# Substitutions in an antibody Fv against a Synergistota protein

The target was the putative Se/S carrier protein-like domain-containing protein from Synergistota.

Target sequence: MECIATFETTHMALLFERTMRKNGLNVKIVPVPRSLSSSCGLACRYPCEEEERVRSMVQEGQIDVSGYHRL

Starting Fv, numbered sequentially along each chain: VH: QVQLVQSGAEVKKPGASVKVSCKAFGYTFTRYDMHWVRQAPGQGLEWVGWIVPANGRTNYAQKFQGRVTMTRDTSISTAYMELSRLRSDDTAVYYCARDNERRMMFDIWGQGTMVTVSS VL: DIQMTQSPSSVSASVGDRVTIACRASESIELVLNWYQQRPGKAPQLLIYAASKLQSGVPSRFSGSGSGTDFTLTINSLQPEDFATYYCQQMASTRVTFGGGTKLEIK

Here is the predicted structure of the unmutated complex.
């Protein structure tokens, strides 16, 4: 089951990916799904089972995530 | 007041090990990752690896894999880099550097620790 | 690993000159390219991050540009204190790499 984070800037998308990978999470940068609107055009997929860890790391790292979505 | 203070210079013989410390002041040690970078005399900067202080995860440059171990002690806000089976071409200044996670750059550097490996 | 190729390896210039230093990545690093200045006997210091953003306290004669694989650092109106070695660095990957450095000598 896959979850997706969206971002206002490419910089935040890359920071998100880097942070998750440094903490052992398997994530992937993807184009924003056409069903979602974003100013960036990039999103990051992550396992929904990891949602709590993802949100914790986002908060600690002060990463600007514009939205969280379930696929 | 934010600073990184490293242990003093070391002189070692080939085959020995060295452990350099890097103590953090003025910030929450576990909120920022730590990198190690070395510079041989007259040479460029060479990335050695990083450690995540919060959980101890590490990643090392390929050329150091199997010889370097990075650790930390969160109770005293200190990171360590140990390099084993030293050779003369390990002679370098070793820096620790704080990763500013949000901006993805090194914003604070230690003063450097000279490690000299000579027979 | 992402390789960073920096050119030239050294440059000699006069006070007041405009100097440009190039850095090329072996694959796209988007905008995650930093420039550091290292004066003799000192630790490196950040000049520019995110390819073009000036670190606080850095003089406006320094500027950065580029995206993807090709980046430049420009020093307008070179000053005597700019005698140093300059390094580019990518942090788009979890495995960090530096360029080989450019030594700037003042005539």
């Amino acid at each position: 089951m896959e979850c997706i984070a969206t971002f206002e800037t490419t910089h935040m998308a890359l920071l998100f990916e880097r942070t998750m990978r440094k903490n052992g999470l398997n994530v992937k940068i993807v184009p924003v799904p056409r069903s979602l609107s974003s100013s960036c055009g990039l999103a990051c997929r992550y396992p929904c089972e990891e949602e709590e860890r993802v949100r914790s790391m986002v908060q600690e790292g002060q990463i600007d995530v514009s939205g969280y979505h379930r696929l | 007041q934010v600073q990184l203070v490293q242990s003093g210079a070391e002189v070692k013989k080939p085959g020995a090990s060295v452990k350099v410390s890097c103590k953090a002041f003025g910030y929450t040690f576990t909120r920022y990752d730590m990198h190690w970078v070395r510079q041989a005399p007259g040479q460029g900067l060479e990335w050695v690896g990083w450690i995540v202080p919060a959980n101890g995860r590490t990643n090392y440059a390929q050329k150091f894999q199997g010889r370097v171990t990075m650790t930390r002690d969160t109770s005293i806000s200190t990171a360590y880099m140990e390099l084993s089976r030293l050779r003369s071409d390990d002679t370098a200044v070793y820096y620790c550097a704080r990763d500013n996670e949000r901006r993805m750059m090194f914003d604070i550097w230690g003063q450097g620790t000279m490690v000299t490996v000579s027979s | 690993d992402i390789q960073m190729t920096q050119s030239p390896s050294s440059v000699s210039a006069s006070v007041g000159d405009r100097v440009t230093i190039a850095c090329r990545a072996s694959e796209s690093i988007e905008l995650v390219l930093n420039w550091y200045q290292q004066r003799p006997g000192k630790a490196p210091q950040l000049l520019i991050y995110a390819a073009s953003k000036l670190q606080s306290g850095v003089p406006s004669r320094f500027s950065g540009s580029g995206s993807g694989t090709d980046f430049t650092l420009t020093i307008n109106s070179l000053q005597p204190e700019d005698f140093a070695t300059y390094y580019c660095q990518q942090m788009a990957s979890t495995r960090v790499t530096f360029g080989g450095g450019t030594k700037l000598e003042i005539k």

All structures and binding outcomes here were predicted by computation, and none came from an assay.

## Trial 1

Heavy-chain R57E and R102L and light-chain E30S were made in the starting Fv, the first template. Heavy-chain Arg57 had contacted target Lys22 and Asn23, Arg102 had bonded to target His11, Gln62 and Asp64, and light-chain Glu30 had rested against target Thr10 and Leu14.

With these substitutions, the Fv was predicted to grip far worse, and the template stayed. No reliable pose emerged. Losing two arginines may have hurt, but the effects could not be separated.

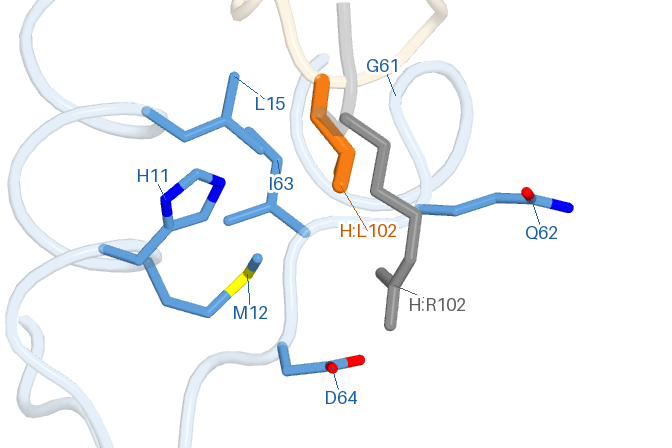
Heavy-chain R102L overlaid on the template's pose, with the old side chain gray, the new one orange, and target residues including His11, Gln62 and Asp64 blue. Throughout, dashed lines are the polar contacts of just the one model drawn; the discussion ignores those that don't recur across predictions.

## Trial 2

Heavy-chain W50Q replaced a CDR-H2 tryptophan that lay against target Lys22. Binding was expected to fall steeply, and Trp50 was kept. The variant could not be placed with confidence. The broad indole probably supported the lysine's hydrocarbon stem in a way that flexible, polar glutamine could not.

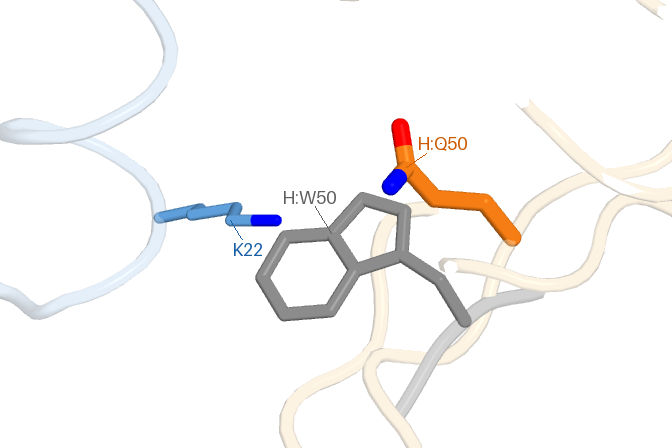
Heavy-chain W50Q beside target Lys22.

## Trial 3

Heavy-chain W50Y and R102N were combined with light-chain M91W. Trp50 had supported target Lys22, Arg102 had bonded to target His11, Gln62 and Asp64, and Met91 had grazed target Arg18.

The computed verdict was a severely impaired binder, which was dropped. With no dependable pose, the smaller ring, the lost charge and the added bulk all remained possible causes.

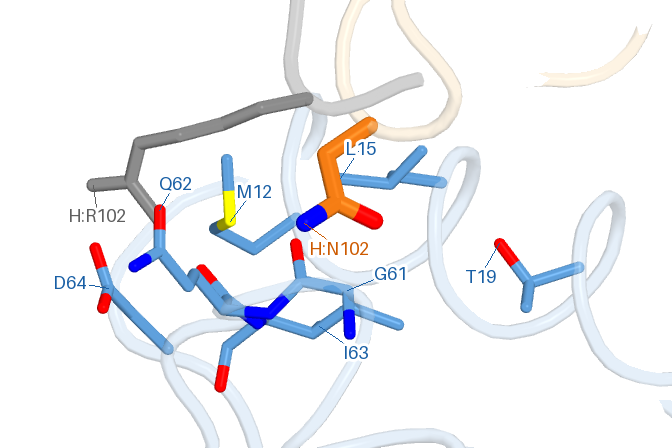
Heavy-chain R102N overlaid on the template's pose, near target Met12, Gln62 and Asp64.

## Trial 4

Heavy-chain R31K changed a CDR-H1 arginine that only brushed target Glu60. Once it was introduced, predicted binding was neither tighter nor weaker, so the template stood. Lys31 made no lasting contact, while heavy-chain Arg102 gained a hydrogen bond to the backbone of target Gly61. A conservative swap at the rim apparently mattered little.

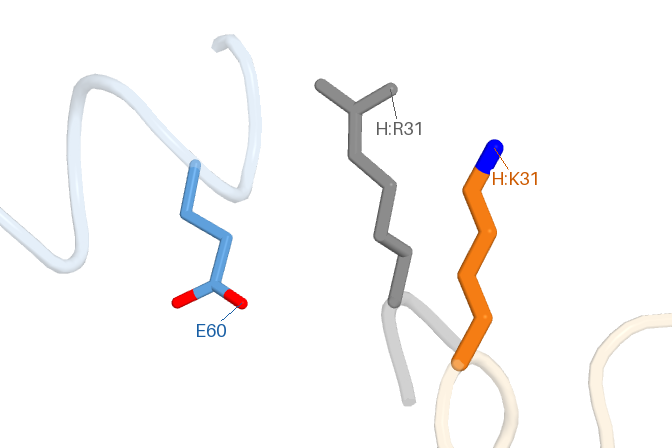
Heavy-chain R31K near target Glu60.

## Trial 5

Light-chain E30W and A92K altered CDR-L1 and CDR-L3. Glu30 had sat against target Thr10 and Leu14, and Ala92 had lacked a steady partner. With this pair, the modelled Fv gripped better and became the template.

Trp30 covered target Thr10, Leu14, Ile29 and Leu42, and Lys92 also leaned on Leu14. Fuller coverage of this largely nonpolar patch probably helped, though neither substitution was isolated. Meanwhile, heavy-chain Arg57 lost its hydrogen bond to target Lys22, and Arg102 traded its salt bridge with target Asp64 for a hydrogen bond to the Gly61 backbone.

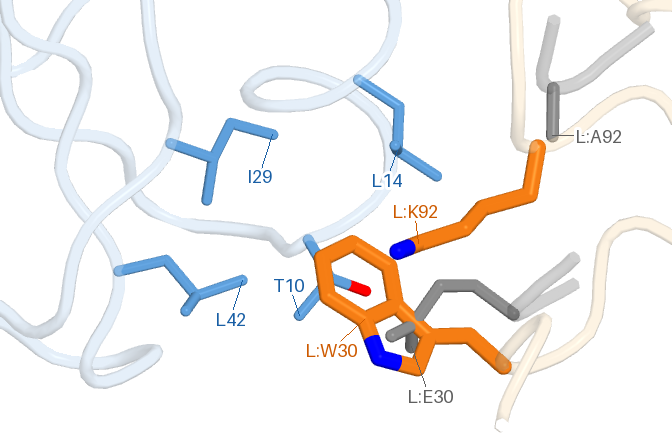
Light-chain E30W and A92K with target Thr10, Leu14, Ile29 and Leu42.

## Trial 6

Heavy-chain E101L and M104E both fell in CDR-H3. Glu101 had formed a salt bridge with target Lys22, and Met104 had nestled among target His11, Leu14, Leu15 and Arg18.

The model expected binding to fall sharply, and the pair was discarded. No trustworthy pose was found. Burying a carboxylate against leucines is costly, which made M104E a plausible cause, although E101L could have contributed.

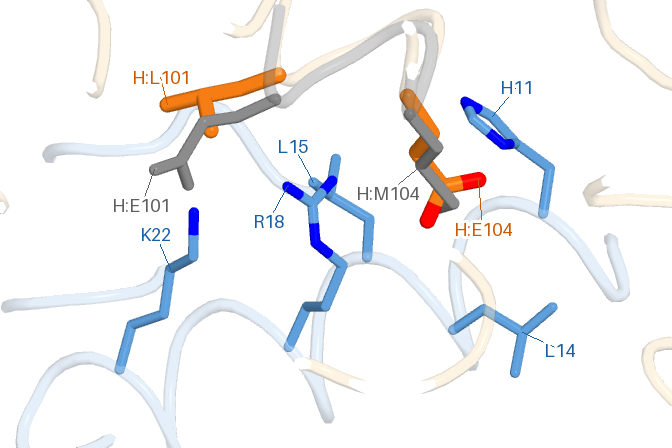
Heavy-chain M104E and E101L with target His11, Leu14, Leu15, Arg18 and Lys22.

## Trial 7

Heavy-chain D33S and R102D came next. Asp33 in CDR-H1 had formed a salt bridge with target Lys22, and Arg102 had hydrogen-bonded to target His11, Gly61 and Gln62. The prediction was an equivalent binder, leaving the template unchanged.

Ser33 still touched target Lys22 and hydrogen-bonded to it, perhaps partly replacing the salt bridge. Asp102 kept only the bond from its own backbone to target His11, and heavy-chain Met104 slipped off that histidine.

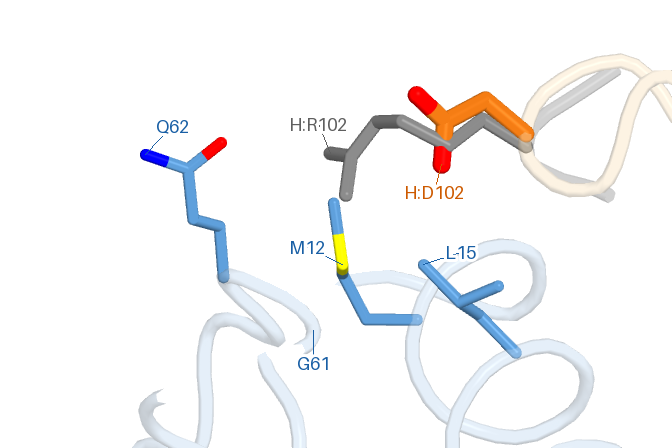
Heavy-chain R102D near target Met12, Leu15, Gly61 and Gln62.

## Trial 8

Light-chain W30Y and K92R changed the tryptophan covering target Thr10, Leu14, Ile29 and Leu42 and the lysine lying on Leu14. Once both were in, computed binding hardly moved, and neither was retained.

Tyr30 held the patch apart from target Ile29. Arg92 added a salt bridge with target Glu17 but came near the like charge of target Arg21, and some packing was lost elsewhere. Gains and losses may have cancelled.

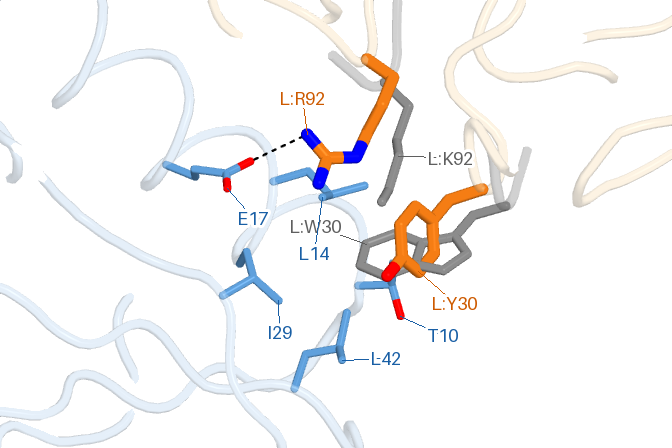
Light-chain W30Y and K92R with target Thr10, Leu14, Glu17, Ile29 and Leu42.

## Trial 9

Heavy-chain R57D reversed the charge of a CDR-H2 residue lying across target Asn23 and Gly24. With it, the Fv was predicted to grip worse, so Arg57 stayed.

Asp57 made no stable contact, probably being too short. Heavy-chain Trp50, Asn55 and Asp99 also lost interactions with target Lys22, Asn23 and Arg18, respectively. New contacts elsewhere, including a salt bridge from heavy-chain Arg102 to target Asp64, apparently did not compensate.

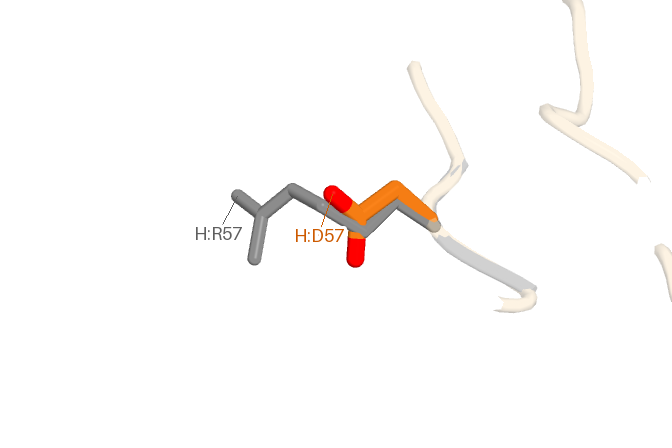
Heavy-chain R57D, with the template overlaid on the variant's pose.

## Trial 10

Heavy-chain D33P replaced the aspartate paired with target Lys22. Binding was expected to drop a long way, and the template was kept. The model settled on no clear pose. Serine had been tolerated here alongside R102D, so proline's lack of a hydrogen-bonding side chain, or its backbone constraint, seemed a likelier cause than lost charge alone.

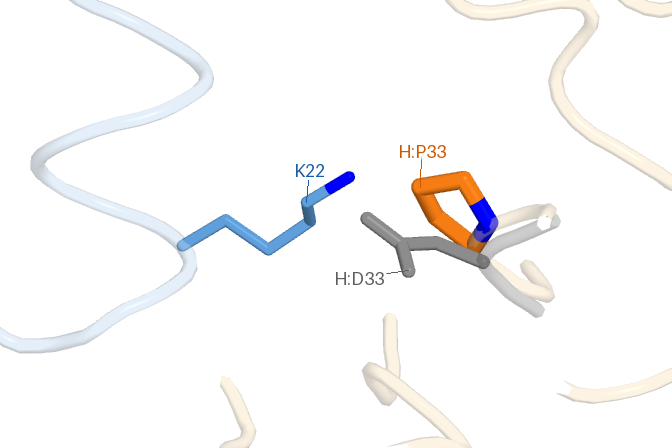
Heavy-chain D33P beside target Lys22.

## Trial 11

Heavy-chain A54R lengthened a CDR-H2 residue that had no consistent target contact. The computed verdict was an improved binder, which became the template. Arg54 hydrogen-bonded to target Asn23, suggesting that a long polar side chain could span a gap that alanine left open.

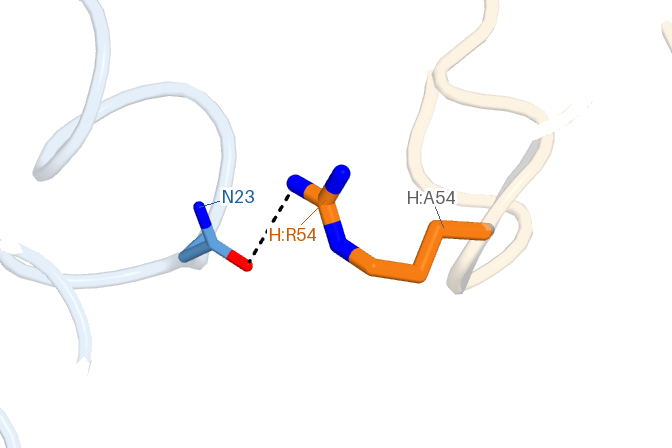
Heavy-chain A54R beside target Asn23.

## Trial 12

Heavy-chain E101M replaced a glutamate that, in this template, only skimmed target Leu15 and Arg18. Once it was introduced, the Fv was predicted to bind about as tightly, and the template did not change. Met101 hydrogen-bonded through its backbone to target Arg18. The acid seemed dispensable here, as it no longer formed a salt bridge.

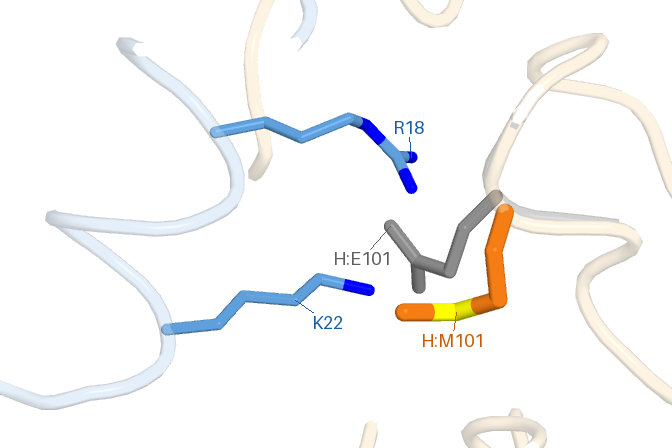
Heavy-chain E101M near target Arg18 and Lys22.

## Trial 13

Heavy-chain R102E changed the arginine that hydrogen-bonded to target His11 and to the backbone of target Gly61 and Gln62. With it, the modelled grip was far worse, and Arg102 remained.

Glu102 kept only its backbone bond to target His11, and light-chain Thr94 came off target Arg18. An acid near target Asp64 might have been unfavorable, but aspartate had lost the same hydrogen bonds without a net penalty alongside D33S. The contacts did not explain the difference.

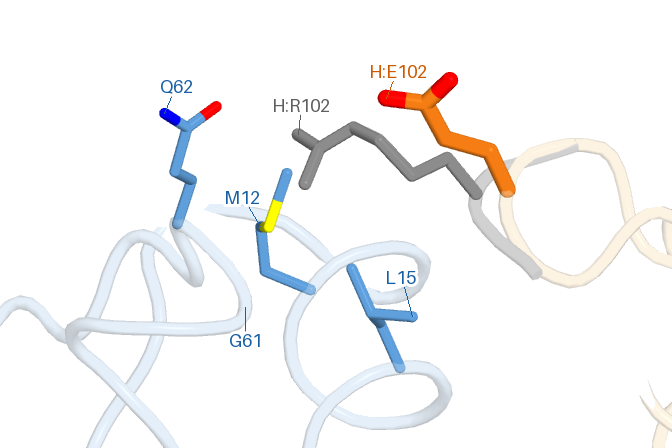
Heavy-chain R102E near target Met12, Leu15, Gly61 and Gln62.

## Trial 14

Heavy-chain E101M was joined by light-chain W30F and M91P. Glu101 had grazed target Leu15 and Arg18, Met91 had grazed Arg18, and Trp30 had covered the patch around target Leu14. The model expected binding to rise, and all three entered the template.

Phe30 retained target Thr10, Leu14 and Leu42, the Pro91 backbone hydrogen-bonded to target Arg18, and Met101 made little contact. Heavy-chain Arg102 regained target Asp64 and reached Met12, while some CDR-H2 contacts loosened. Proline may have steadied CDR-L3, but only E101M had been tried alone, with little effect.

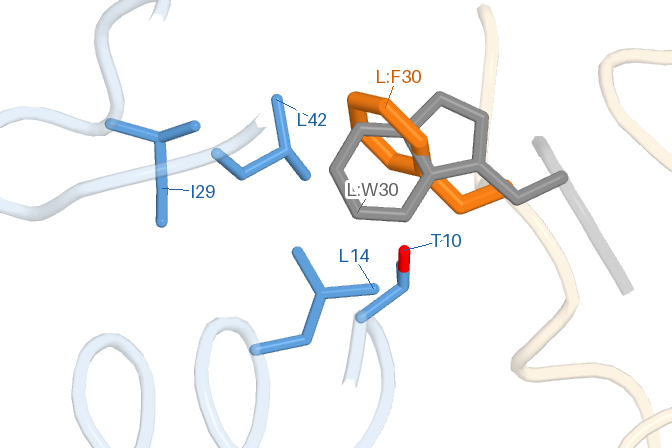
Light-chain W30F with target Thr10, Leu14, Ile29 and Leu42.

## Trial 15

Heavy-chain V52N was paired with light-chain L31M. Val52 had no persistent contact in this template, and Leu31 had just reached target His11. The prediction was an improved binder, and it became the template.

Met31 settled against target Thr10, His11 and Leu14, and the backbone of heavy-chain Met101 bonded to target Arg18. Asn52 found no steady partner. Flexible methionine plausibly fitted the helix better than branched leucine, though an indirect effect of Asn52 could not be excluded.

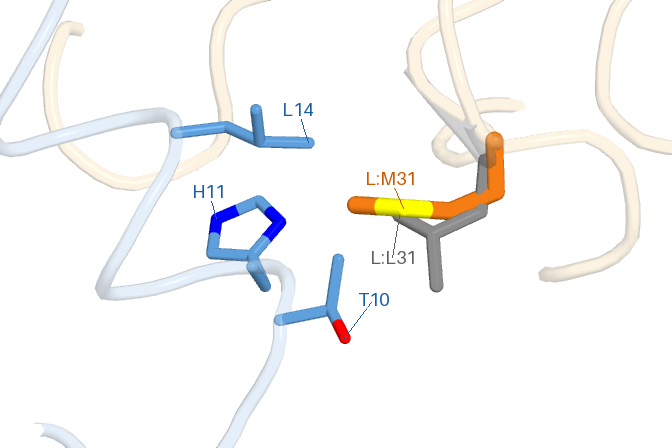
Light-chain L31M with target Thr10, His11 and Leu14.

## Trial 16

Heavy-chain R54K and light-chain K92Y changed residues that by now formed salt bridges with target Glu60 and Glu17, respectively. Once they were introduced, predicted binding was no tighter and no weaker, so the template stood.

Lys54 preserved its salt bridge. Tyr92 lay against target Leu14 and Glu17 and hydrogen-bonded to the latter, perhaps offsetting the lost charge pair. Heavy-chain Met104 lost its packing against target His11.

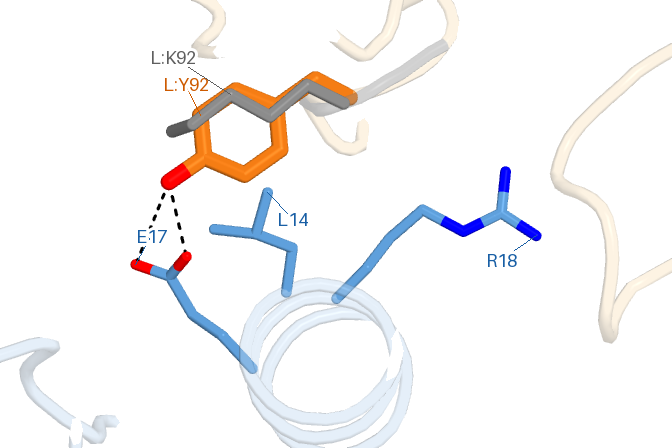
Light-chain K92Y near target Leu14, Glu17 and Arg18.

## Trial 17

Heavy-chain D99W replaced the CDR-H3 aspartate that formed salt bridges with target Arg18 and Lys22. With it, the Fv was predicted to grip far worse, and Asp99 was kept. No convincing pose remained, and either the lost charge or the bulky ring could have been responsible.

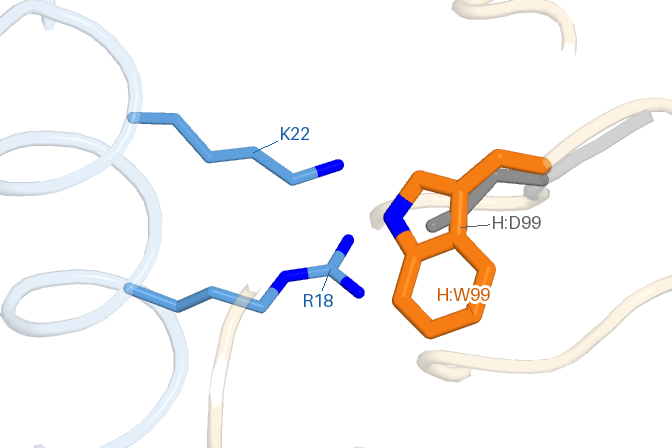
Heavy-chain D99W overlaid on the template's pose, beside target Arg18 and Lys22.

## Trial 18

Heavy-chain R31L and D99A changed an arginine with no regular target partner and the same bridging aspartate. Binding was expected to fall heavily, and neither was adopted. The pose was again uncertain. Since both small and large replacements for Asp99 fared badly, lost charge pairing was the simplest inference, although R31L was not tested alone.

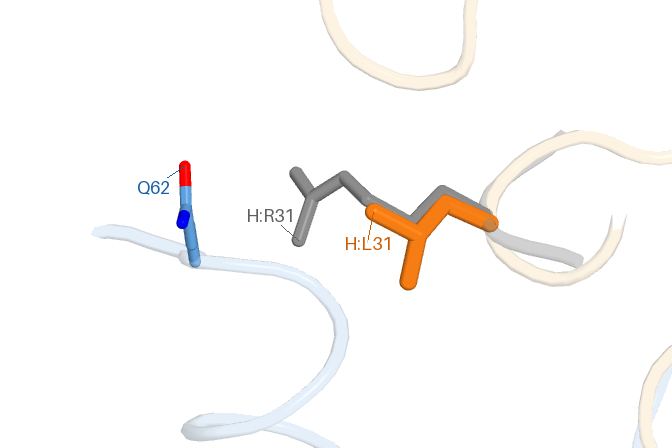
Heavy-chain R31L overlaid on the template's pose, near target Gln62.

## The final design and what the predictions favored

The best design was the template from trial 15, predicted to bind far better than the start and with a confidently modelled interface. It carried heavy-chain V52N, A54R and E101M and light-chain E30F, L31M, M91P and A92K.

Final sequence: VH: QVQLVQSGAEVKKPGASVKVSCKAFGYTFTRYDMHWVRQAPGQGLEWVGWINPRNGRTNYAQKFQGRVTMTRDTSISTAYMELSRLRSDDTAVYYCARDNMRRMMFDIWGQGTMVTVSS VL: DIQMTQSPSSVSASVGDRVTIACRASESIFMVLNWYQQRPGKAPQLLIYAASKLQSGVPSRFSGSGSGTDFTLTINSLQPEDFATYYCQQPKSTRVTFGGGTKLEIK

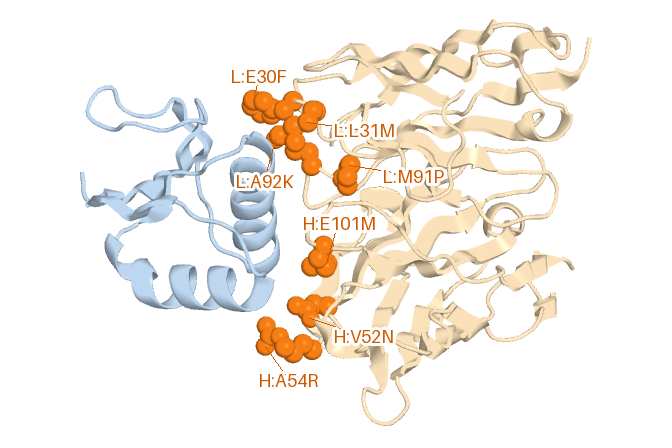
The final complex, with the target pale blue, the binder pale orange and side chains that differ from the start as orange spheres.

Around target Arg18 and Lys22, the predictions favored an acid at heavy-chain 99, tryptophan at 50 and a small hydrogen-bond acceptor at 33. On the flanks they favored long basic side chains: heavy-chain Arg57 along target Asn23, arginine or lysine at 54 facing target Glu60, and Arg102 by target Gln62 and Asp64.

The patch around target Leu14 suited nonpolar packing from heavy-chain Met104, light-chain Met31 and an aromatic ring at light-chain 30. Light-chain 92 accepted lysine, arginine or tyrosine next to target Glu17, though these light-chain preferences came from combined substitutions.

In the heavy chain, the predictions argued against removing Asp99 and against proline at 33, glutamine at 50, an acid at 57, glutamate at 102 and, less certainly, an acid at 104.